Review of a minibinder against an actinomycete MbtH-like protein

The starting design was a helical minibinder of 90 residues, modelled against an MbtH-like domain-containing protein from Actinomycetes.

Target: MLSSNPFDDEQGSFFALINDEGQYSLWPTFAAVPDGWTVALGDPSRGVDGGVSRDEAMEFIDREWTTLQPAGKSHA

Starting design: SSPTDKEIALQMIQELKKRFGPLSSEVDEKFSAVEKKLKDKADEDDEKILEIFESFYDFVESLEKSKISDEKKEKFILNILKILLQFLND

Predicted starting complex, target first:
Amino acid sequence: MLSSNPFDDEQGSFFALINDEGQYSLWPTFAAVPDGWTVALGDPSRGVDGGVSRDEAMEFIDREWTTLQPAGKSHA
Amino acid sequence: SSPTDKEIALQMIQELKKRFGPLSSEVDEKFSAVEKKLKDKADEDDEKILEIFESFYDFVESLEKSKISDEKKEKFILNILKILLQFLND
Repeated sequence: MLSSNPFDDEQGSFFALINDEGQYSLWPTFAAVPDGWTVALGDPSRGVDGGVSRDEAMEFIDREWTTLQPAGKSHA
Repeated sequence: SSPTDKEIALQMIQELKKRFGPLSSEVDEKFSAVEKKLKDKADEDDEKILEIFESFYDFVESLEKSKISDEKKEKFILNILKILLQFLND
């Protein structure tokens, strides 16, 4: 029952974010998501309760972000 | 005496710059931009700044220990620095 103390766990609560270039990032759920990024993993309607662990977000991004070049080469 | 939240965040970013700036000039320049923006920020605006920078510091520590390639690590770091700059521009 004490396995999820946020300070002891040090995992925090995160979203995995994606931008319009297909690039990913990680962002803490307690801060506003900056313009140009959308939530790819997590539920922003639930605030901090909609986040995932740092390791979970990192593993998601490592798995999903297989093309490191910006999509469309940022032409338009 | 104890350092302020801003001073702690500055120390974190300066340490990370030393460790990861050599990945590329782009990484080094982005760290420098974040450092400059943080220094210029008014002290009264920093209620969440330390928590965000602590989250970033902890993420980079995890990333460093991971099996993720250096190229992908660089892109992770650049994207978080990009977001930090957007946040600090508020």

The binder met the target with helices 3 and 4 and the loop between them. Helix 3 ran from the target's Phe30 to its Arg54 and Met58, while helix 4 stretched from the target's Asp62 and Trp65, across a strand, to its Trp27 and Trp37. All structures and binding effects here were computed, and none was measured. Each design was compared with the reference, the best design up to that point. Residues belong to the binder unless assigned to the target.

Design 1. With leucine in place of Gln86, computed binding went down. The glutamine had hydrogen-bonded to the target's Trp37 and Asp35 backbone. Leucine's side chain cannot make such bonds, and it found no lasting contact instead. Lys48 also lost its hydrogen bond to the target's Phe30 backbone.

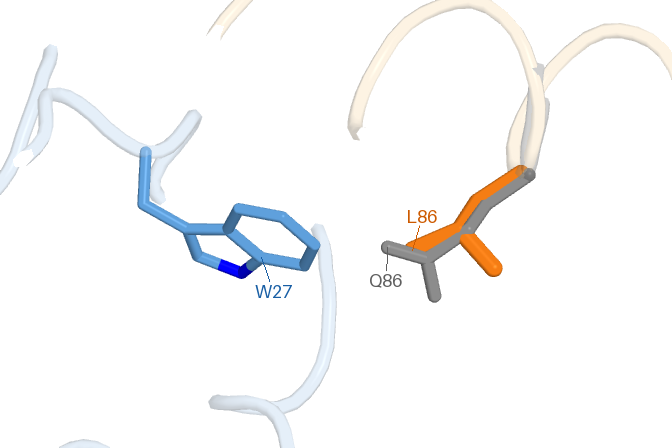
Leucine in place of Gln86 near the target's Trp27, with the old binder overlaid on the new pose (old side chain gray, new orange, target blue). Only one of the repeated predictions is pictured each time, with dashes for its possible hydrogen bonds; some don't hold up in repeat predictions, and the text doesn't count them.

Design 2. Glutamate in place of Lys48, lysine in place of Glu71, tryptophan in place of Phe76 and alanine in place of Phe87 together lowered predicted affinity. Trp76 reached the target's Leu26 and Met58 but left its Trp65, while Leu63 and Ile68 came away from the target. The larger ring may have wedged the surfaces apart, but Glu48 also lacked the old hydrogen bond and Lys71 left the target's Leu68, so the cause remained open.

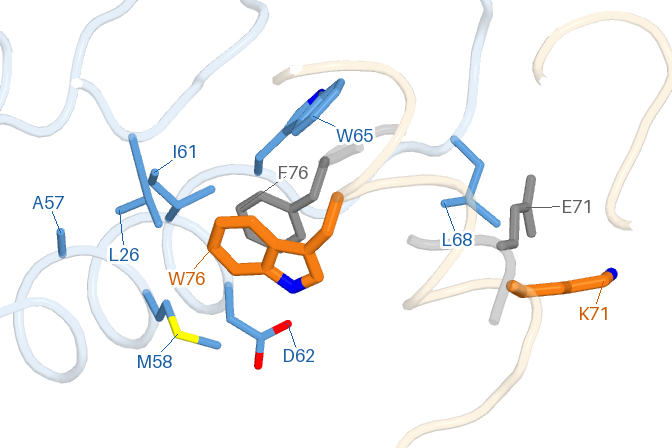
Tryptophan in place of Phe76 and lysine in place of Glu71, with the target's Leu26, Met58, Ile61, Trp65 and Leu68.

Design 3. Aspartate in place of Ile83 made the binder far less likely to bind, by the model, and no reliable pose emerged. Isoleucine had nestled among the target's Trp27, Pro34 and Trp37. Burying a carboxylate is costly unless hydrogen bonds replace the water it sheds, and this version of the binder may have been unable to arrange them.

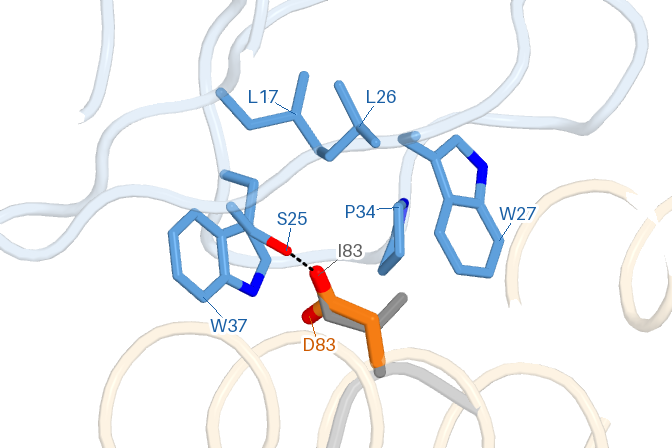
Aspartate in place of Ile83, with the target's Ser25, Trp27, Pro34 and Trp37.

Design 4. This design had valine in place of Ile52, tyrosine in place of Phe59, lysine in place of Ile68 and arginine in place of Gln86. The predicted effect was negative. Lys68 gained a salt bridge to the target's Asp62 but left its Met58. Val52 no longer reached the target's Ala31, Tyr59 lost its Arg54, and Arg86 dropped the hydrogen bond to its Trp37. The new charge pair apparently did not offset these losses.

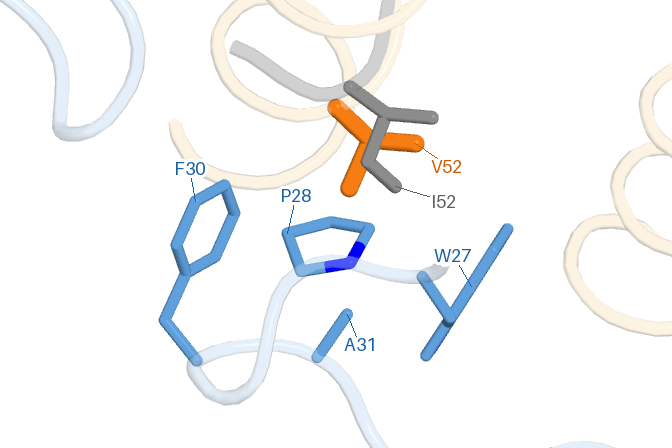
Valine in place of Ile52, with the target's Trp27, Pro28, Phe30 and Ala31.

Design 5. With threonine in place of Leu63, the modelled interface deteriorated. Leucine had rested against the target's Met58, which the shorter, more polar threonine only grazed. Although Lys72 and Phe76 gained contacts, the result suggested that this methionine is best covered by a longer nonpolar side chain.

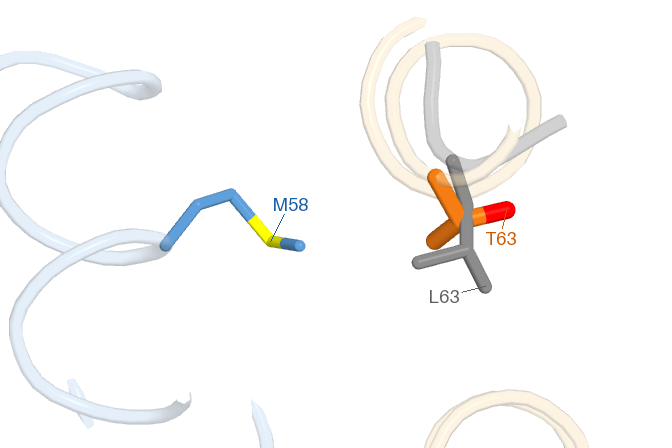
Threonine in place of Leu63, beside the target's Met58.

Design 6. Aspartate in place of Asn79 and tyrosine in place of Phe87 sent computed binding sharply down, leaving no dependable pose. Asn79 had hydrogen-bonded to the target's Tyr24 backbone, and Phe87 had lain against its Trp27. Aspartate lacks the amide's hydrogen-bond donor, a plausible cause, though the tyrosine could have contributed.

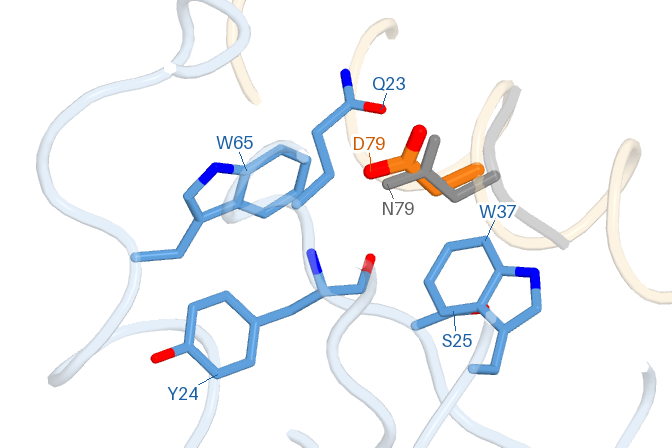
Aspartate in place of Asn79, overlaid on the earlier design's pose, with the target's Gln23, Tyr24, Ser25 and Trp65.

Design 7. With glutamine in place of Glu54 and lysine in place of Glu71, predicted affinity was about the same. Position 54 had no stable contact in either form. Lys71 left the target's Leu68 and Leu63 slipped off its Met58, so those contacts seemed dispensable here.

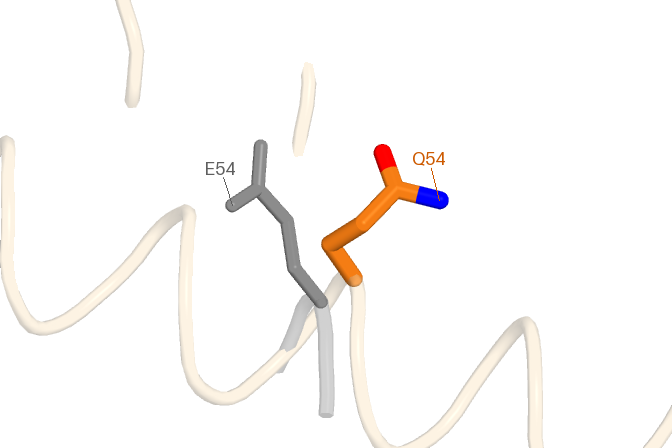
Glutamine in place of Glu54, with no target residue near enough to be drawn.

Design 8. Arginine in place of Glu51 had an essentially neutral predicted effect. Both side chains leaned on the target's Phe30, probably through their aliphatic stems, which would explain the tolerance of reversed charge. The Lys48 hydrogen bond disappeared at no evident cost.

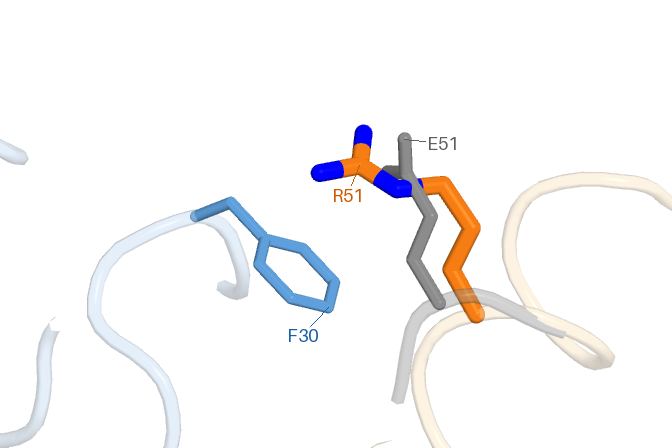
Arginine in place of Glu51, beside the target's Phe30.

Design 9. With arginine in place of Glu51, valine in place of Ile52, glutamine in place of Glu54 and methionine in place of Ile80, computed binding went up. The contacts did not explain why. Arg51 and Val52 stayed on the target's Phe30, Val52 lost its Ala31, and Met80 only brushed its Ser25. Met80 was the one previously untried swap, but it was never tested alone. This design became the reference, carrying all four swaps forward.

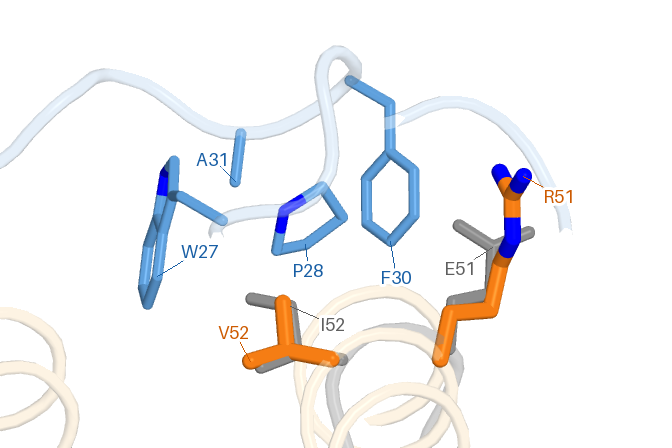
Valine in place of Ile52 and arginine in place of Glu51, with the target's Trp27, Phe30 and Ala31.

Design 10. Tryptophan in place of Asn79 lowered predicted affinity greatly, and the binder could not be placed with confidence. The asparagine had sat against the target's Trp65 while bonding to its Tyr24 backbone. An indole probably could neither fit there nor reproduce that bond. Together with design 6, this pointed to a need for a small, neutral amide.

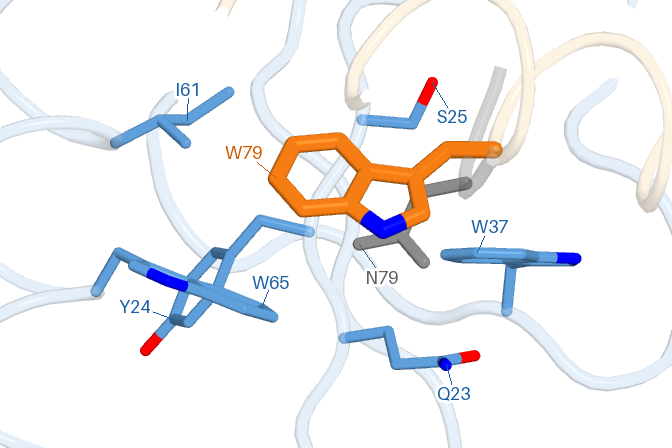
Tryptophan in place of Asn79, with the target's Tyr24, Trp37, Ile61 and Trp65.

Design 11. Phenylalanine in place of Ser62 and serine in place of Lys72 had a strongly negative predicted effect, with no trustworthy pose. Lys72 had formed a salt bridge with the target's Asp62 and hydrogen bonds to the backbone of its Asp62 and Trp65. Serine is uncharged and too short to do the same. Phe62 may also have crowded the target's helix, which Ser62 had only skimmed.

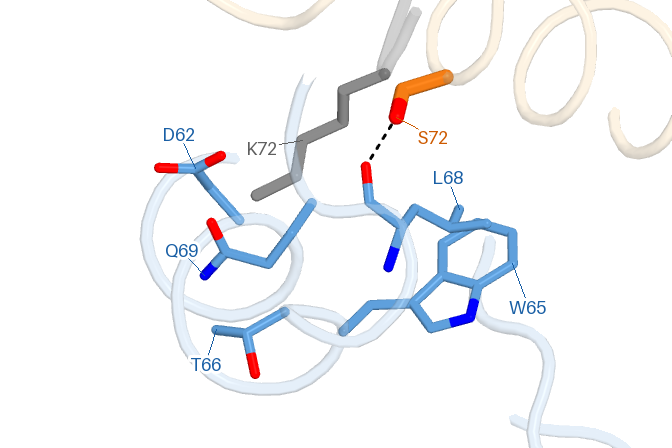
Serine in place of Lys72, with the target's Asp62, Trp65 and Leu68.

Design 12. With leucine in place of Phe76, the modelled interface improved. Leucine kept the contacts with the target's Ile61 and Trp65, while Lys72, Asn79 and Met80 gained contacts with its Trp65, Trp37 and Trp27, respectively. The smaller side chain may have let helix 4 settle more snugly, outweighing a lost salt bridge between Lys82 and the target's Glu21. This became the reference.

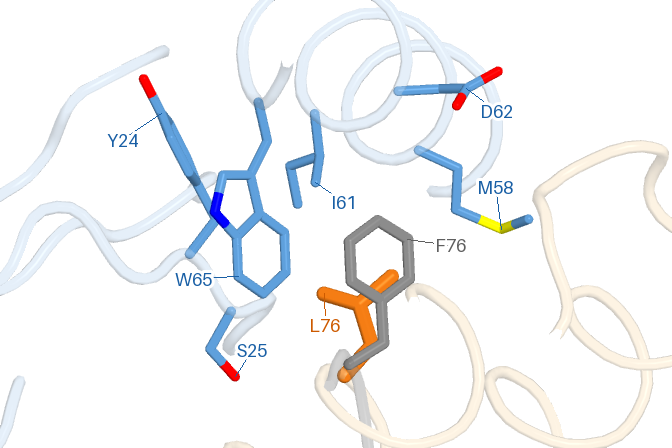
Leucine in place of Phe76, with the target's Tyr24, Ile61 and Trp65.

Design 13. Given leucine in place of Arg51 and methionine in place of Lys72, the binder was much less likely to bind, by the model. Leu51 still touched the target's Phe30. Met72 stayed against the target's Trp65 but lost the salt bridge and backbone hydrogen bonds, and Ser62 lost its bond to the target's Arg54. As in design 11, the missing lysine amine was the likeliest cause, though it was not isolated.

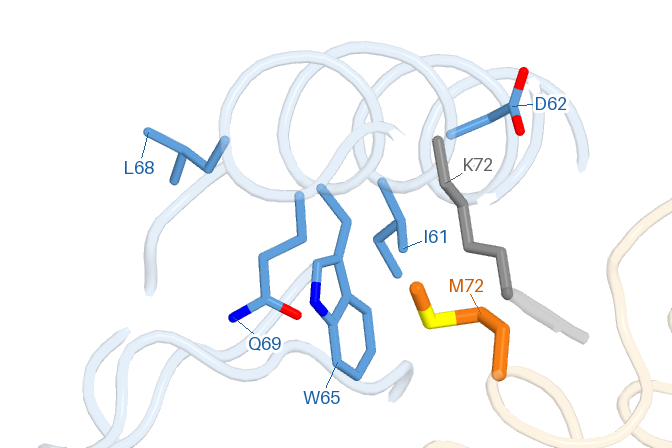
Methionine in place of Lys72, with the target's Asp62, Trp65 and Leu68.

Design 14. The swaps were glutamate in place of Phe59, phenylalanine in place of Leu63, asparagine in place of Ser66 and glutamate in place of Lys75. Computed binding went down steeply. Glu59 put a charge against the target's nonpolar Leu26 and Met58, a probable penalty, and Ser62 lost its bond to the target's Arg54. Phe63 covered the target's Met58, Asn66 and Lys65 bonded to its Asp55, and Glu75 kept the old contacts, but these evidently did not compensate.

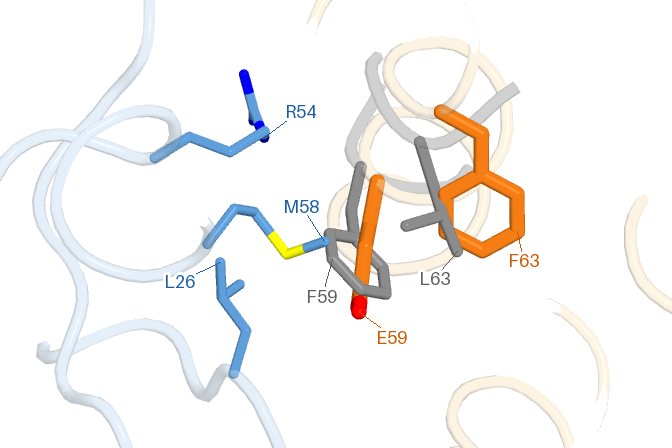
Glutamate in place of Phe59 and phenylalanine in place of Leu63, with the target's Leu26, Arg54 and Met58.

Design 15. With leucine in place of Phe59 and aspartate in place of Ile83, predicted affinity was higher. Leu59 kept the target's Leu26 and exchanged its Met58 for its Phe14 and Arg54. Asp83 retained the isoleucine's neighbours and added hydrogen bonds to the target's Ser25 and Trp37. The same aspartate had been very damaging in design 3, so its effect appeared to depend on context. Perhaps the smaller leucines at 59 and 76 let it reach its partners. Neither swap could be credited alone, and both entered the new reference.

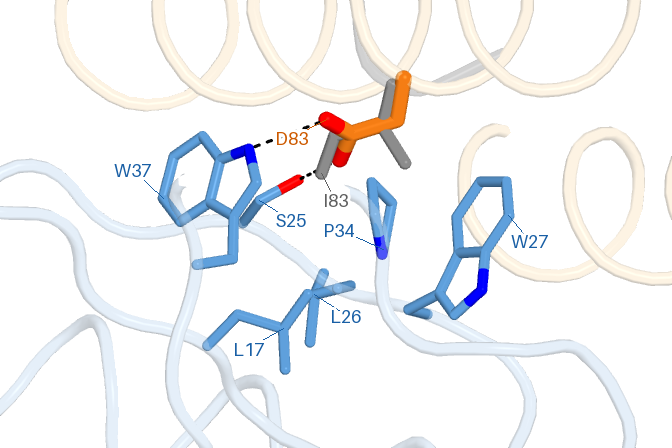
Aspartate in place of Ile83, among the target's Ser25, Trp27, Pro34 and Trp37.

Design 16. Serine in place of Glu61 and lysine in place of Ser62 had a negative predicted effect. Position 61 made no steady contact either way. Lys62 gained a salt bridge to the target's Asp55, but gave up serine's hydrogen bond to its Arg54 and brought a positive charge close to that arginine. Repulsion may have outweighed the new pairing.

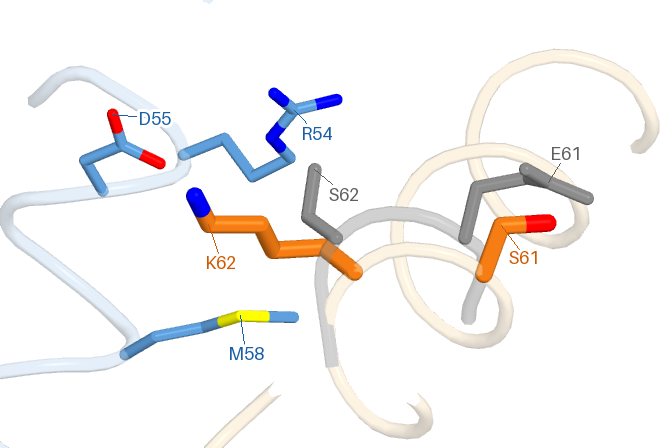
Lysine in place of Ser62 and serine in place of Glu61, with the target's Arg54, Asp55 and Met58.

Design 15 was the best overall, with a confidently modelled interface and far higher predicted affinity than the start. It carried the new residues Arg51, Val52, Gln54, Leu59, Leu76, Met80 and Asp83.

Final design: SSPTDKEIALQMIQELKKRFGPLSSEVDEKFSAVEKKLKDKADEDDEKILRVFQSFYDLVESLEKSKISDEKKEKLILNMLKDLLQFLND

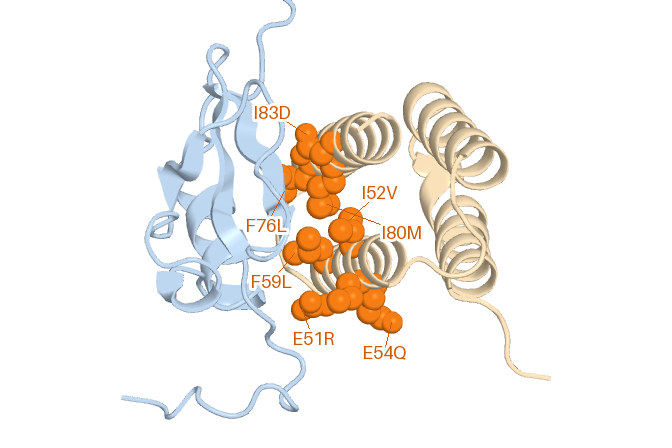
The whole final complex, with the target pale blue, the binder pale orange and the side chains that differ from the start as orange spheres.

The predictions favored polar anchors along helix 4: lysine at 72 for the target's Asp62 and nearby backbone, asparagine at 79 for its Tyr24 backbone, and glutamine at 86 for its Asp35 backbone. Aspartate at 83, bonded to the target's Ser25 and Trp37, was favored only in the later setting that included Leu59 and Leu76.

Around these anchors, the predictions favored moderate nonpolar side chains: leucine at 76 against the target's Ile61 and Trp65, at 59 against its Phe14 and Leu26, and at 63 against its Met58. Leu84 and Phe87 covered the target's Trp27, though neither was tested alone, and a small serine at 62 suited its Arg54. Positions 51, 54 and 71 appeared tolerant. The changes to avoid, on this partly combined evidence, were removing the amine at 72, adding bulk at 62, 76 or 79, placing negative charge at 59 or 79, and placing positive charge beside the target's Arg54.